# Fitting a nanobody to a mixed greasy and charged ferredoxin surface

The chemical problem at this site is that greasy and charged side chains sit close together. A binder has to cover the first kind without stranding the second away from water. The target is a cyanobacterial (2Fe-2S) ferredoxin domain-containing protein, and the binder is a 124-residue nanobody.

Target: MADFSTSPSLDRVTSPNEPRPQVFVCQHRSCANNGSAETLQAFQRENLEAFDVLGCGCLGQCSSGPTVRVTSDETWYCRVKAADVPHIVDRHLKGGEPVEEKLNSRIHRMVWGMGNG

Starting nanobody: QVQLQESGGGLVQTGGSLRLSCKASGRGYKIIEMAWSRQAPGKQREFVASIGAAIGLIYYSGSVKGRFTVSRDNAKETVYLQMNDLKPEDSAVYYCAAVAFPEGSPSPDIDDYWGRGTQVTVSS

In silico complex, binder last:
């Protein structure tokens, strides 16, 4: 009957007719050589309810692997080790604030002068 | 492909304000970030401000920090640049830019897109 909860957080992650946001962890050879399987497992262990966590093929950024792409806001991370994952989950995926120090600067290249500008 | 259209430029006195808009169009693309750059005659194009798809990724050049504010209306796919306390050295053609790729690609081809620019002239 009445629309529920005044809390905006219940339905804000996905809109009707939108797919769930995804975390892609590149498993291509170069990323795998840098531990991307462990990175993928670290995201999976977080049991994220709002995101699908998927391994994927080449994202074109494997020289900076392991590469992680978050589709909700198109944040691309580089050199993501398994040890980085809890921080990314807490700050970005739960907290809404991307982790700037892990951003892929070749993708997020219009942020020239990041931190000094 | 992504098309970017700037508007809001014009002539303003020193100390004045202007608000630039940049509307993105081009269905079938995902925009990763949008930015403002500027170019004065005889000078290299320089970074002004950028904003990612998420609000938490906002950056300014040192020359405009504290005076300019970038913002985004996701529903309109429009980015704004509020320019306050304008100085003659802010006179330039202001360009909107985007980093984007085609939706649905498993290996996205990420490219830069640029608008045609809008002139800002600050009189002394």
């Amino acid at each position: 009957m009445a629309d529920f909860s005044t809390s905006p957080s219940l339905d804000r992650v996905t809109s009707p007719n939108e797919p769930r946001p995804q975390v892609f962890v590149c498993q291509h050879r170069s990323c795998a050589n840098n531990g991307s399987a462990e990175t993928l497992q670290a995201f999976q262990r977080e049991n994220l309810e709002a995101f699908d966590v998927l391994g994927c093929g080449c994202l074109g950024q494997c020289s900076s692997g392991p590469t992680v792409r978050v589709t909700s806001d198109e944040t691309w991370y580089c050199r993501v080790k398994a040890a980085d994952v809890p921080h990314i989950v807490d700050r970005h995926l739960k907290g809404g604030e991307p982790v700037e120090e892990k951003l892929n600067s070749r993708i997020h290249r219009m942020v020239w002068g990041m931190g000094n500008g | 492909q992504v098309q970017l259209q700037e508007s809001g430029g014009g002539l303003v006195q020193t100390g004045g304000s202007l608000r630039l808009s940049c509307k993105a169009s081009g269905r079938g693309y995902k925009i990763i970030e949008m930015a403002w750059s500027r170019q004065a005659p005889g000078k290299q194009r320089e970074f002004v401000a950028s904003i990612g798809a998420a609000i938490g990724l906002i950056y300014y050049s040192g020359s405009v920090k504290g005076r300019f504010t970038v913002s985004r209306d996701n529903a309109k796919e429009t980015v704004y640049l509020q320019m306050n306390d304008l100085k003659p050295e802010d006179s330039a053609v202001y360009y909107c830019a985007a980093v984007a790729f085609p939706e649905g690609s498993p290996s996205p081809d990420i490219d830069d897109y640029w608008g045609r620019g809008t002139q800002v002239t600050v009189s002394s």

Numbering is sequential along each chain, with no antibody scheme. Initially, the nanobody covers the target's W76, L103, I107 and M110 and meets its charged D73, E74, E100 and R109. The structures are predicted, and every mutation's effect is inferred from computation rather than measured.

Each step mutates the reference, the best nanobody so far. Mutations come in groups, so individual credit is uncertain.

## Step 1: E33T, L57F, I110L

Carrying these mutations, the modelled complex appears far more stable than the starting one, and this becomes the reference. In CDR1, T33 trades glutamate's hydrogen bond to the target's M110 backbone for one to its I107 backbone. In CDR2, F57 keeps target P98 and L103 and adds E100, while CDR3's L110 retains target W76 and I107. The pose shifts, costing the binder's D112 its salt bridge to target R109. A compact hydrogen-bonding residue and a broader ring plausibly fit better.

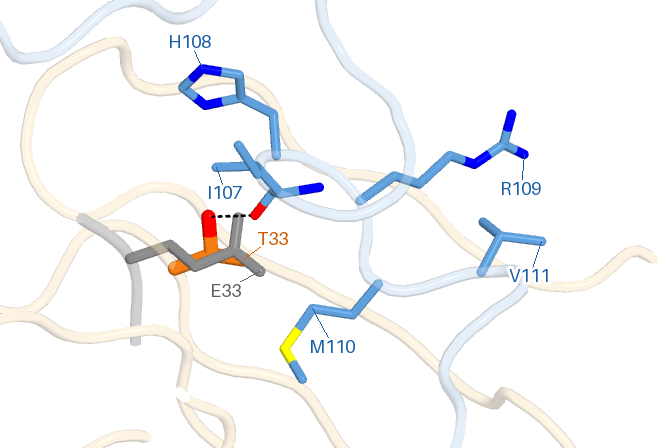
E33T beside target I107, H108 and M110, with the old side chain gray, the new one orange and target residues blue. Dashes in these pictures mark polar contacts in a single prediction; only those that persist from model to model count as bonds in the text.

## Step 2: K30I, F101Y, L110F

With these installed, the nanobody is predicted to be a much poorer binder. CDR1's I30 loses lysine's contact with target E74. In a shifted pose, CDR3's Y101 hydrogen-bonds to target R69 and E74, and F110 keeps leucine's partners. Removing a positive charge beside an acid may cost more than the new bonds return.

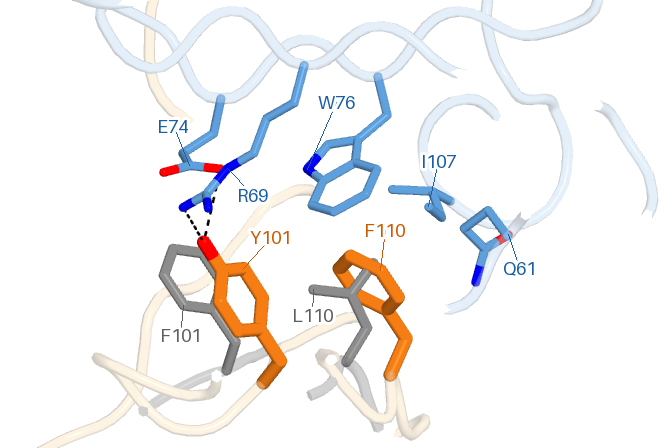
L110F and F101Y near target R69, E74, W76 and I107.

## Step 3: S50H, P108I, L110I, D112S

Within the binder, these changes sharply decrease predicted affinity, and no reliable placement emerges. In the reference, CDR2's S50 hydrogen-bonds to the target's R109 backbone, while CDR3's P108 and L110 cover target W76 and D112 only grazes the surface. Histidine may be too bulky for serine's place, but the cause cannot be isolated.

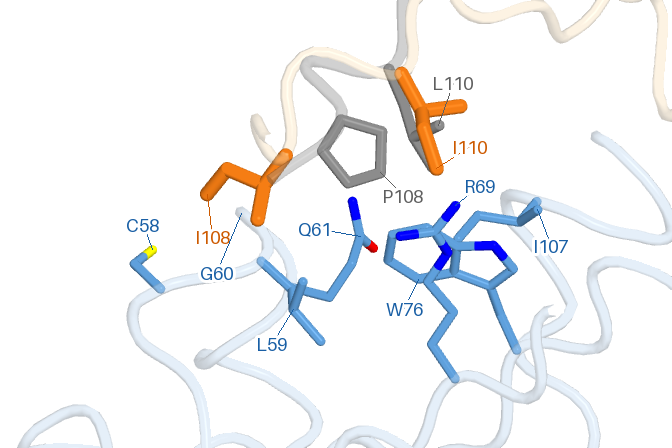
P108I and L110I laid onto the reference pose, near target R69, W76 and I107.

## Step 4: A35P, I55L, A98E, L110F

The predicted complex appears far less stable with this set, and its geometry is uncertain. The reference has A35 against target M110, A98 just reaching it, and CDR2's I55 among target D73, P98, L103 and H108. Proline could disturb the strand at 35, and glutamate could bury a charge at 98.

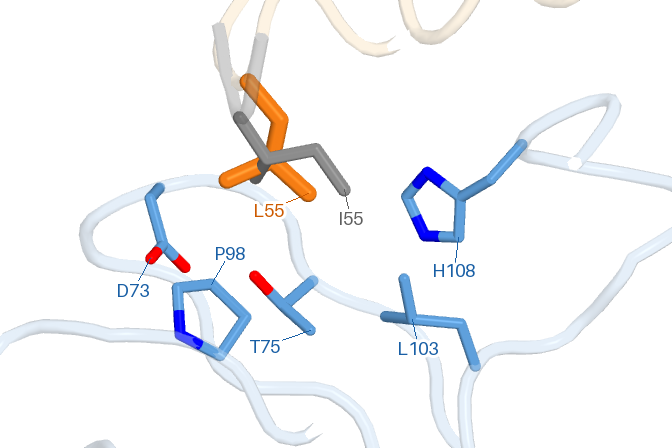
I55L among target D73, P98, L103 and H108.

## Step 5: A54N, G56P, P108I

With these installed, the nanobody is expected to bind better, and it becomes the reference. In CDR2, N54 keeps alanine's contact with target D73, and P56 reaches target P98, which glycine did not hold. I108 retains target R69 and W76, and the shifted pose brings framework W114 against target W112. Proline may both stiffen the loop and add nonpolar contact. P108I also appeared in step 3, so it is evidently tolerable in different company.

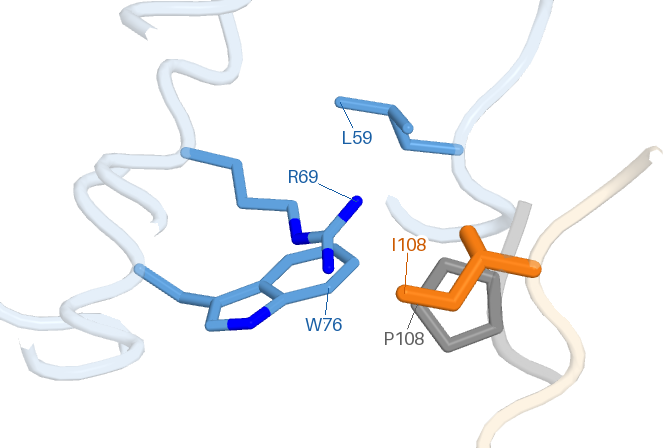
P108I beside target L59, R69 and W76.

## Step 6: A53W, Y59H, I108T

These changes decrease predicted affinity and move the pose. CDR2's W53 finds no lasting partner, where alanine grazed target F4. H59 touches target V111 but loses tyrosine's hydrogen bond to target E100, and T108 leaves target R69 and W76. Histidine probably lacks the reach, and threonine the nonpolar surface, to keep those contacts.

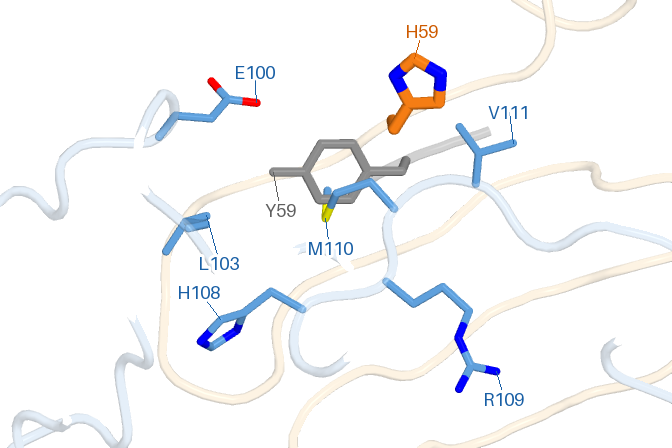
Y59H near target E100, R109 and V111.

## Step 7: T33R, P56A, I108V

Carrying these, the modelled complex appears much less stable, with no dependable arrangement. Arginine is long for the place where T33 meets the target's I107 backbone. The other mutations trim side chains that covered target P98 and W76, so crowding and lost contact could both contribute.

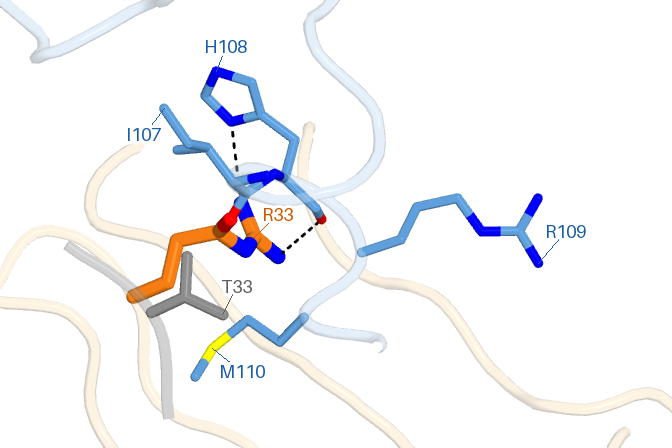
T33R beside target I107, H108 and M110.

## Step 8: N54A, F57L, I108P

With these reversions installed, the nanobody is predicted to bind far more weakly. A54 still touches target D73, but L57 leaves target P98 and L103, and P108 leaves target R69. As the pose shifts, the binder's T33 also loses its backbone hydrogen bond, suggesting that the loops depend on one another for position.

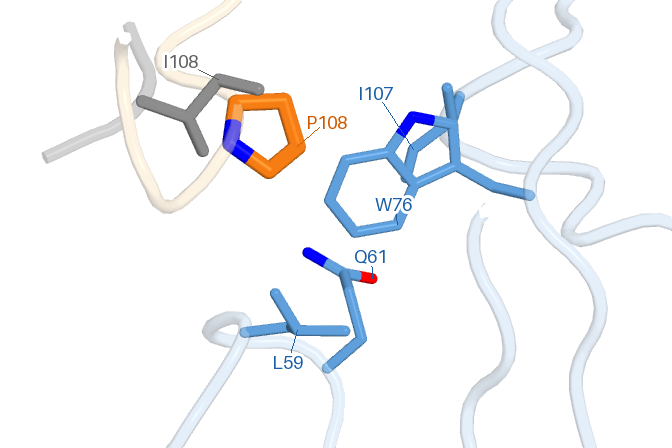
I108P near target Q61, W76 and I107, with the old binder laid onto the new pose.

## Step 9: N54K, I55L, P56G

Within CDR2, these changes lower predicted affinity. K54 stays by target D73 and adds a hydrogen bond to the target's S72 backbone. However, in the altered pose L55 gives up target P98, L103 and H108, and G56 loses P98 too. The new polar contact seems insufficient payment for that uncovered patch.

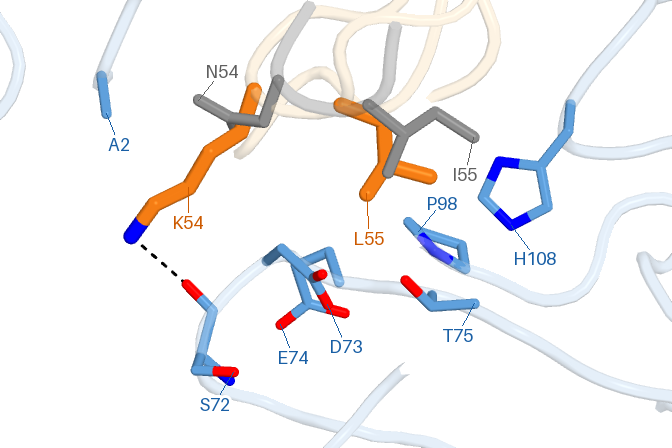
I55L and N54K near target S72, D73, T75 and P98.

## Step 10: P56F, F101W, I108E

The modelled complex appears far less stable with these mutations, and the pose changes. F56 spreads across target G96 to P98, and W101 moves from target E74 to R69 and W76. E108 abandons that pair for hydrogen bonds around target G60, C62 and R106. These may not repay the cost of taking a carboxylate out of water.

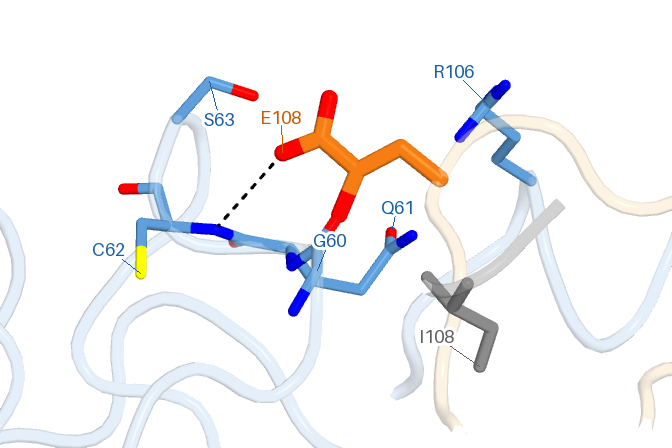
I108E near target G60, Q61, C62 and R106, with the old binder laid onto the new pose.

## Step 11: K30D, T33Y, V99F, E103L

With these installed, the nanobody is expected to be a much weaker binder, and the prediction cannot place it reliably. Aspartate replaces a lysine beside target E74, inviting repulsion. Rings replace T33 and CDR3's V99, both close against target M110, and may not fit. The binder's E103 had no persistent contact to lose.

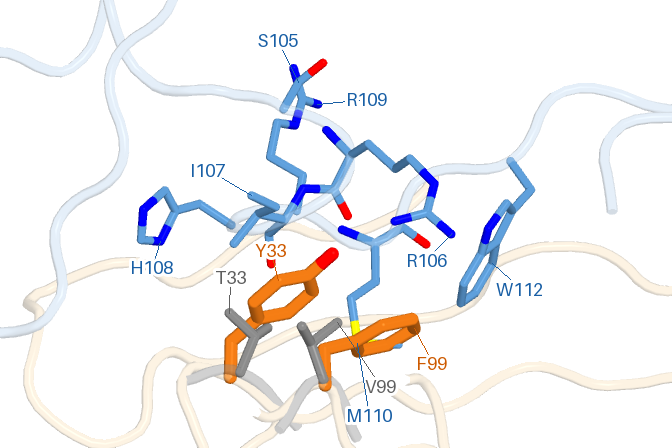
T33Y and V99F laid onto the reference pose, near target I107, H108 and M110.

## Step 12: K30R, F57M, I108L

These conservative-looking changes greatly decrease predicted affinity. R30 forms a salt bridge with target E74, and L108 keeps isoleucine's partners. M57, though, holds only target L103, and the neighbouring P56 also loses target P98. A flexible chain may cover this patch less well than a flat ring.

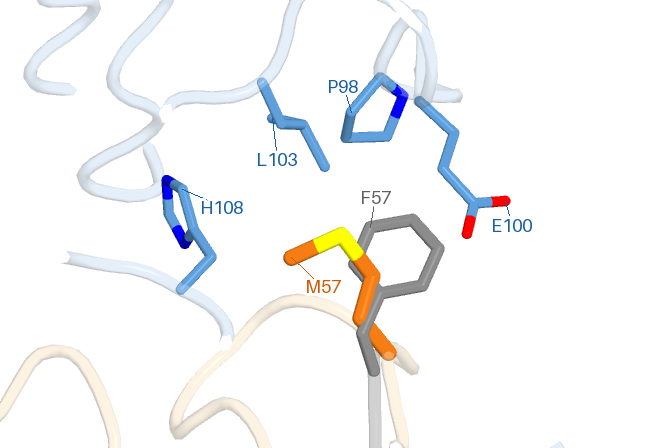
F57M near target P98, E100 and L103.

## Step 13: A53I, P102R, S105Y, S107E

Carrying these, the modelled complex appears more stable, and this becomes the reference. I53 rests against target F4, which alanine only grazed. The CDR3 positions make no lasting target contact before or after, and framework F47 loses target M110 and V111. Better burial of F4 is the visible explanation, and step 6 suggests that bulk alone is insufficient. Indirect CDR3 effects remain possible.

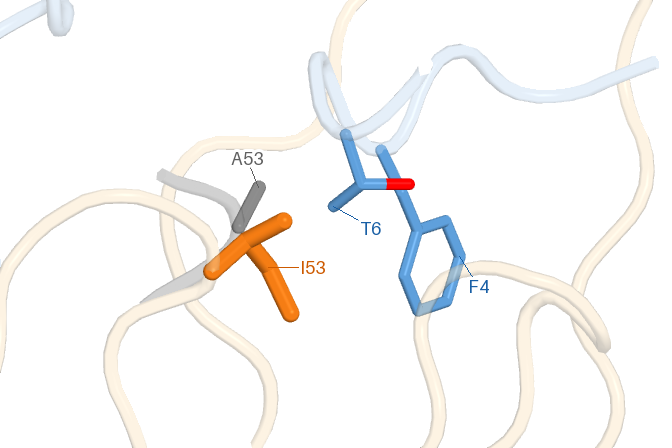
A53I beside target F4 and T6.

## Step 14: R27S, F57E, Y59E

With these installed, the nanobody is predicted to bind much worse. CDR1's S27, like arginine, only brushes the target's N-terminus. Both glutamates form salt bridges with target R109, but E57 loses target P98 and sits near the like-charged target E100, to which E59 no longer hydrogen-bonds. Repulsion and lost aromatic cover probably outweigh the ion pairs.

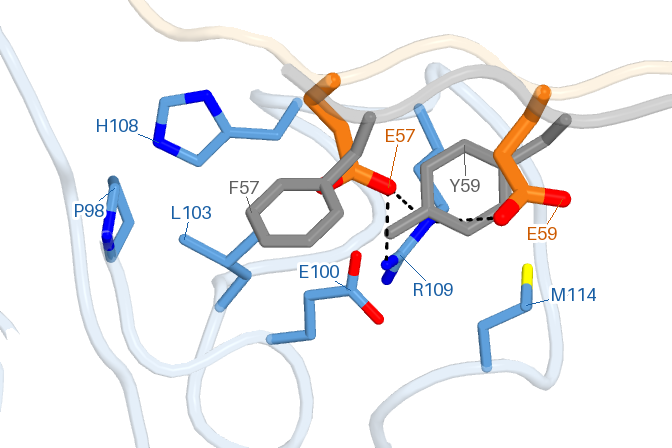
F57E and Y59E near target P98, E100, L103 and R109.

## Step 15: S50E, L110I, D112E

These changes reduce predicted affinity. E50 exchanges serine's hydrogen bond to the target's R109 backbone for bonds to its M110 and V111 backbone, while I110 keeps leucine's partners. E112 loses the salt bridge that aspartate makes with target R106 in this reference. That loss, or partial burial of E50, could be responsible.

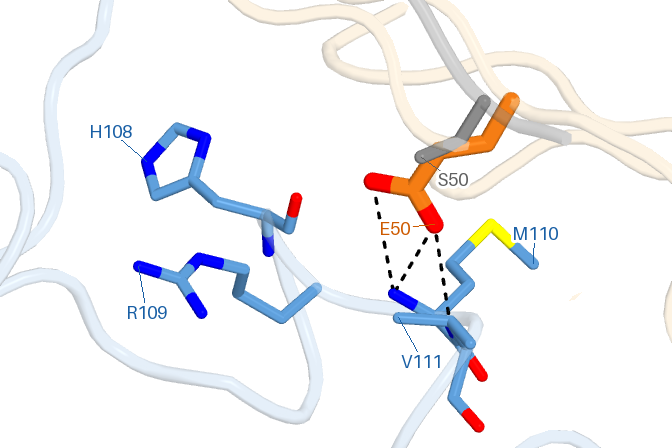
S50E beside target R109, M110 and V111.

## Step 16: N54K, I55V, F57L, L110I

The predicted complex appears less stable with this group. K54 again bonds to the target's S72 backbone, and V55 gains a backbone hydrogen bond with target D73 but loses L103 and H108. L57 leaves target P98 and E100, while I110 keeps its partners. Smaller side chains at 55 and 57 seem to cover the patch less completely.

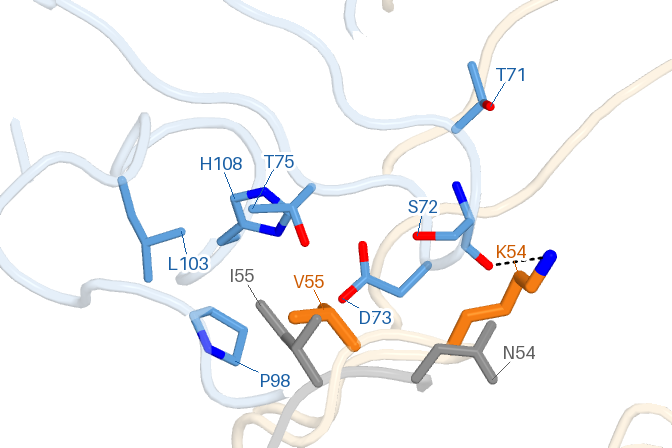
I55V and N54K near target S72, D73, P98 and L103.

## Step 17: Y29H, M34I, I55D

With these installed, the nanobody is expected to be a far poorer binder. In CDR1, H29 loses tyrosine's backbone hydrogen bond with target D3, and I34 loses methionine's contact with target F4. D55 hydrogen-bonds to target H108 but gives up isoleucine's other partners. Loosening the target's N-terminus and putting charge on a greasy patch are both plausible costs.

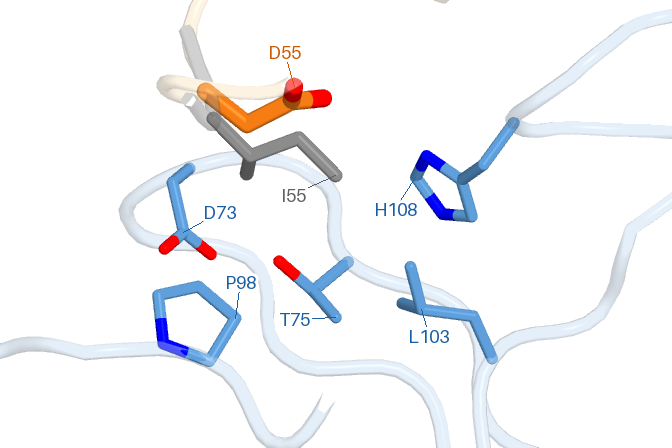
I55D among target D73, P98, L103 and H108.

## What this target wants from a binder

The best design comes from step 13 and carries the mutations of steps 1, 5 and 13. It is predicted to bind far better than the start, with a confidently modelled interface.

Final nanobody: QVQLQESGGGLVQTGGSLRLSCKASGRGYKIITMAWSRQAPGKQREFVASIGINIPFIYYSGSVKGRFTVSRDNAKETVYLQMNDLKPEDSAVYYCAAVAFREGYPEIDLDDYWGRGTQVTVSS

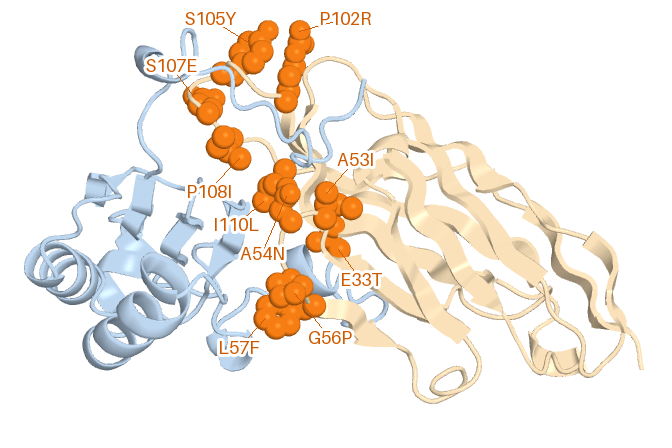
The whole final complex, with the target pale blue, the binder pale orange and side chains that differ from the start as orange spheres.

The predictions favor closely fitted nonpolar cover. On the binder, that means branched I55, rigid P56 and aromatic F57 over target P98 and L103; I108 and L110 against target W76; and I53 with M34 against target F4. Compact A35 and V99 sit against target M110.

They also favor retaining small polar T33 and S50 for the target's I107 and R109 backbone, Y59 for target E100, and D112 for target R106. The binder's N54 and K30 lie beside the target's acidic D73 and E74.

The predictions argue against long or bulky residues at binder positions 33 and 50, acids at 55, 57 or 108, and even mild substitutions at 55 and 57, although each was tried only alongside other mutations. Above all, they disfavor buying a hydrogen bond or salt bridge at the price of nonpolar contact.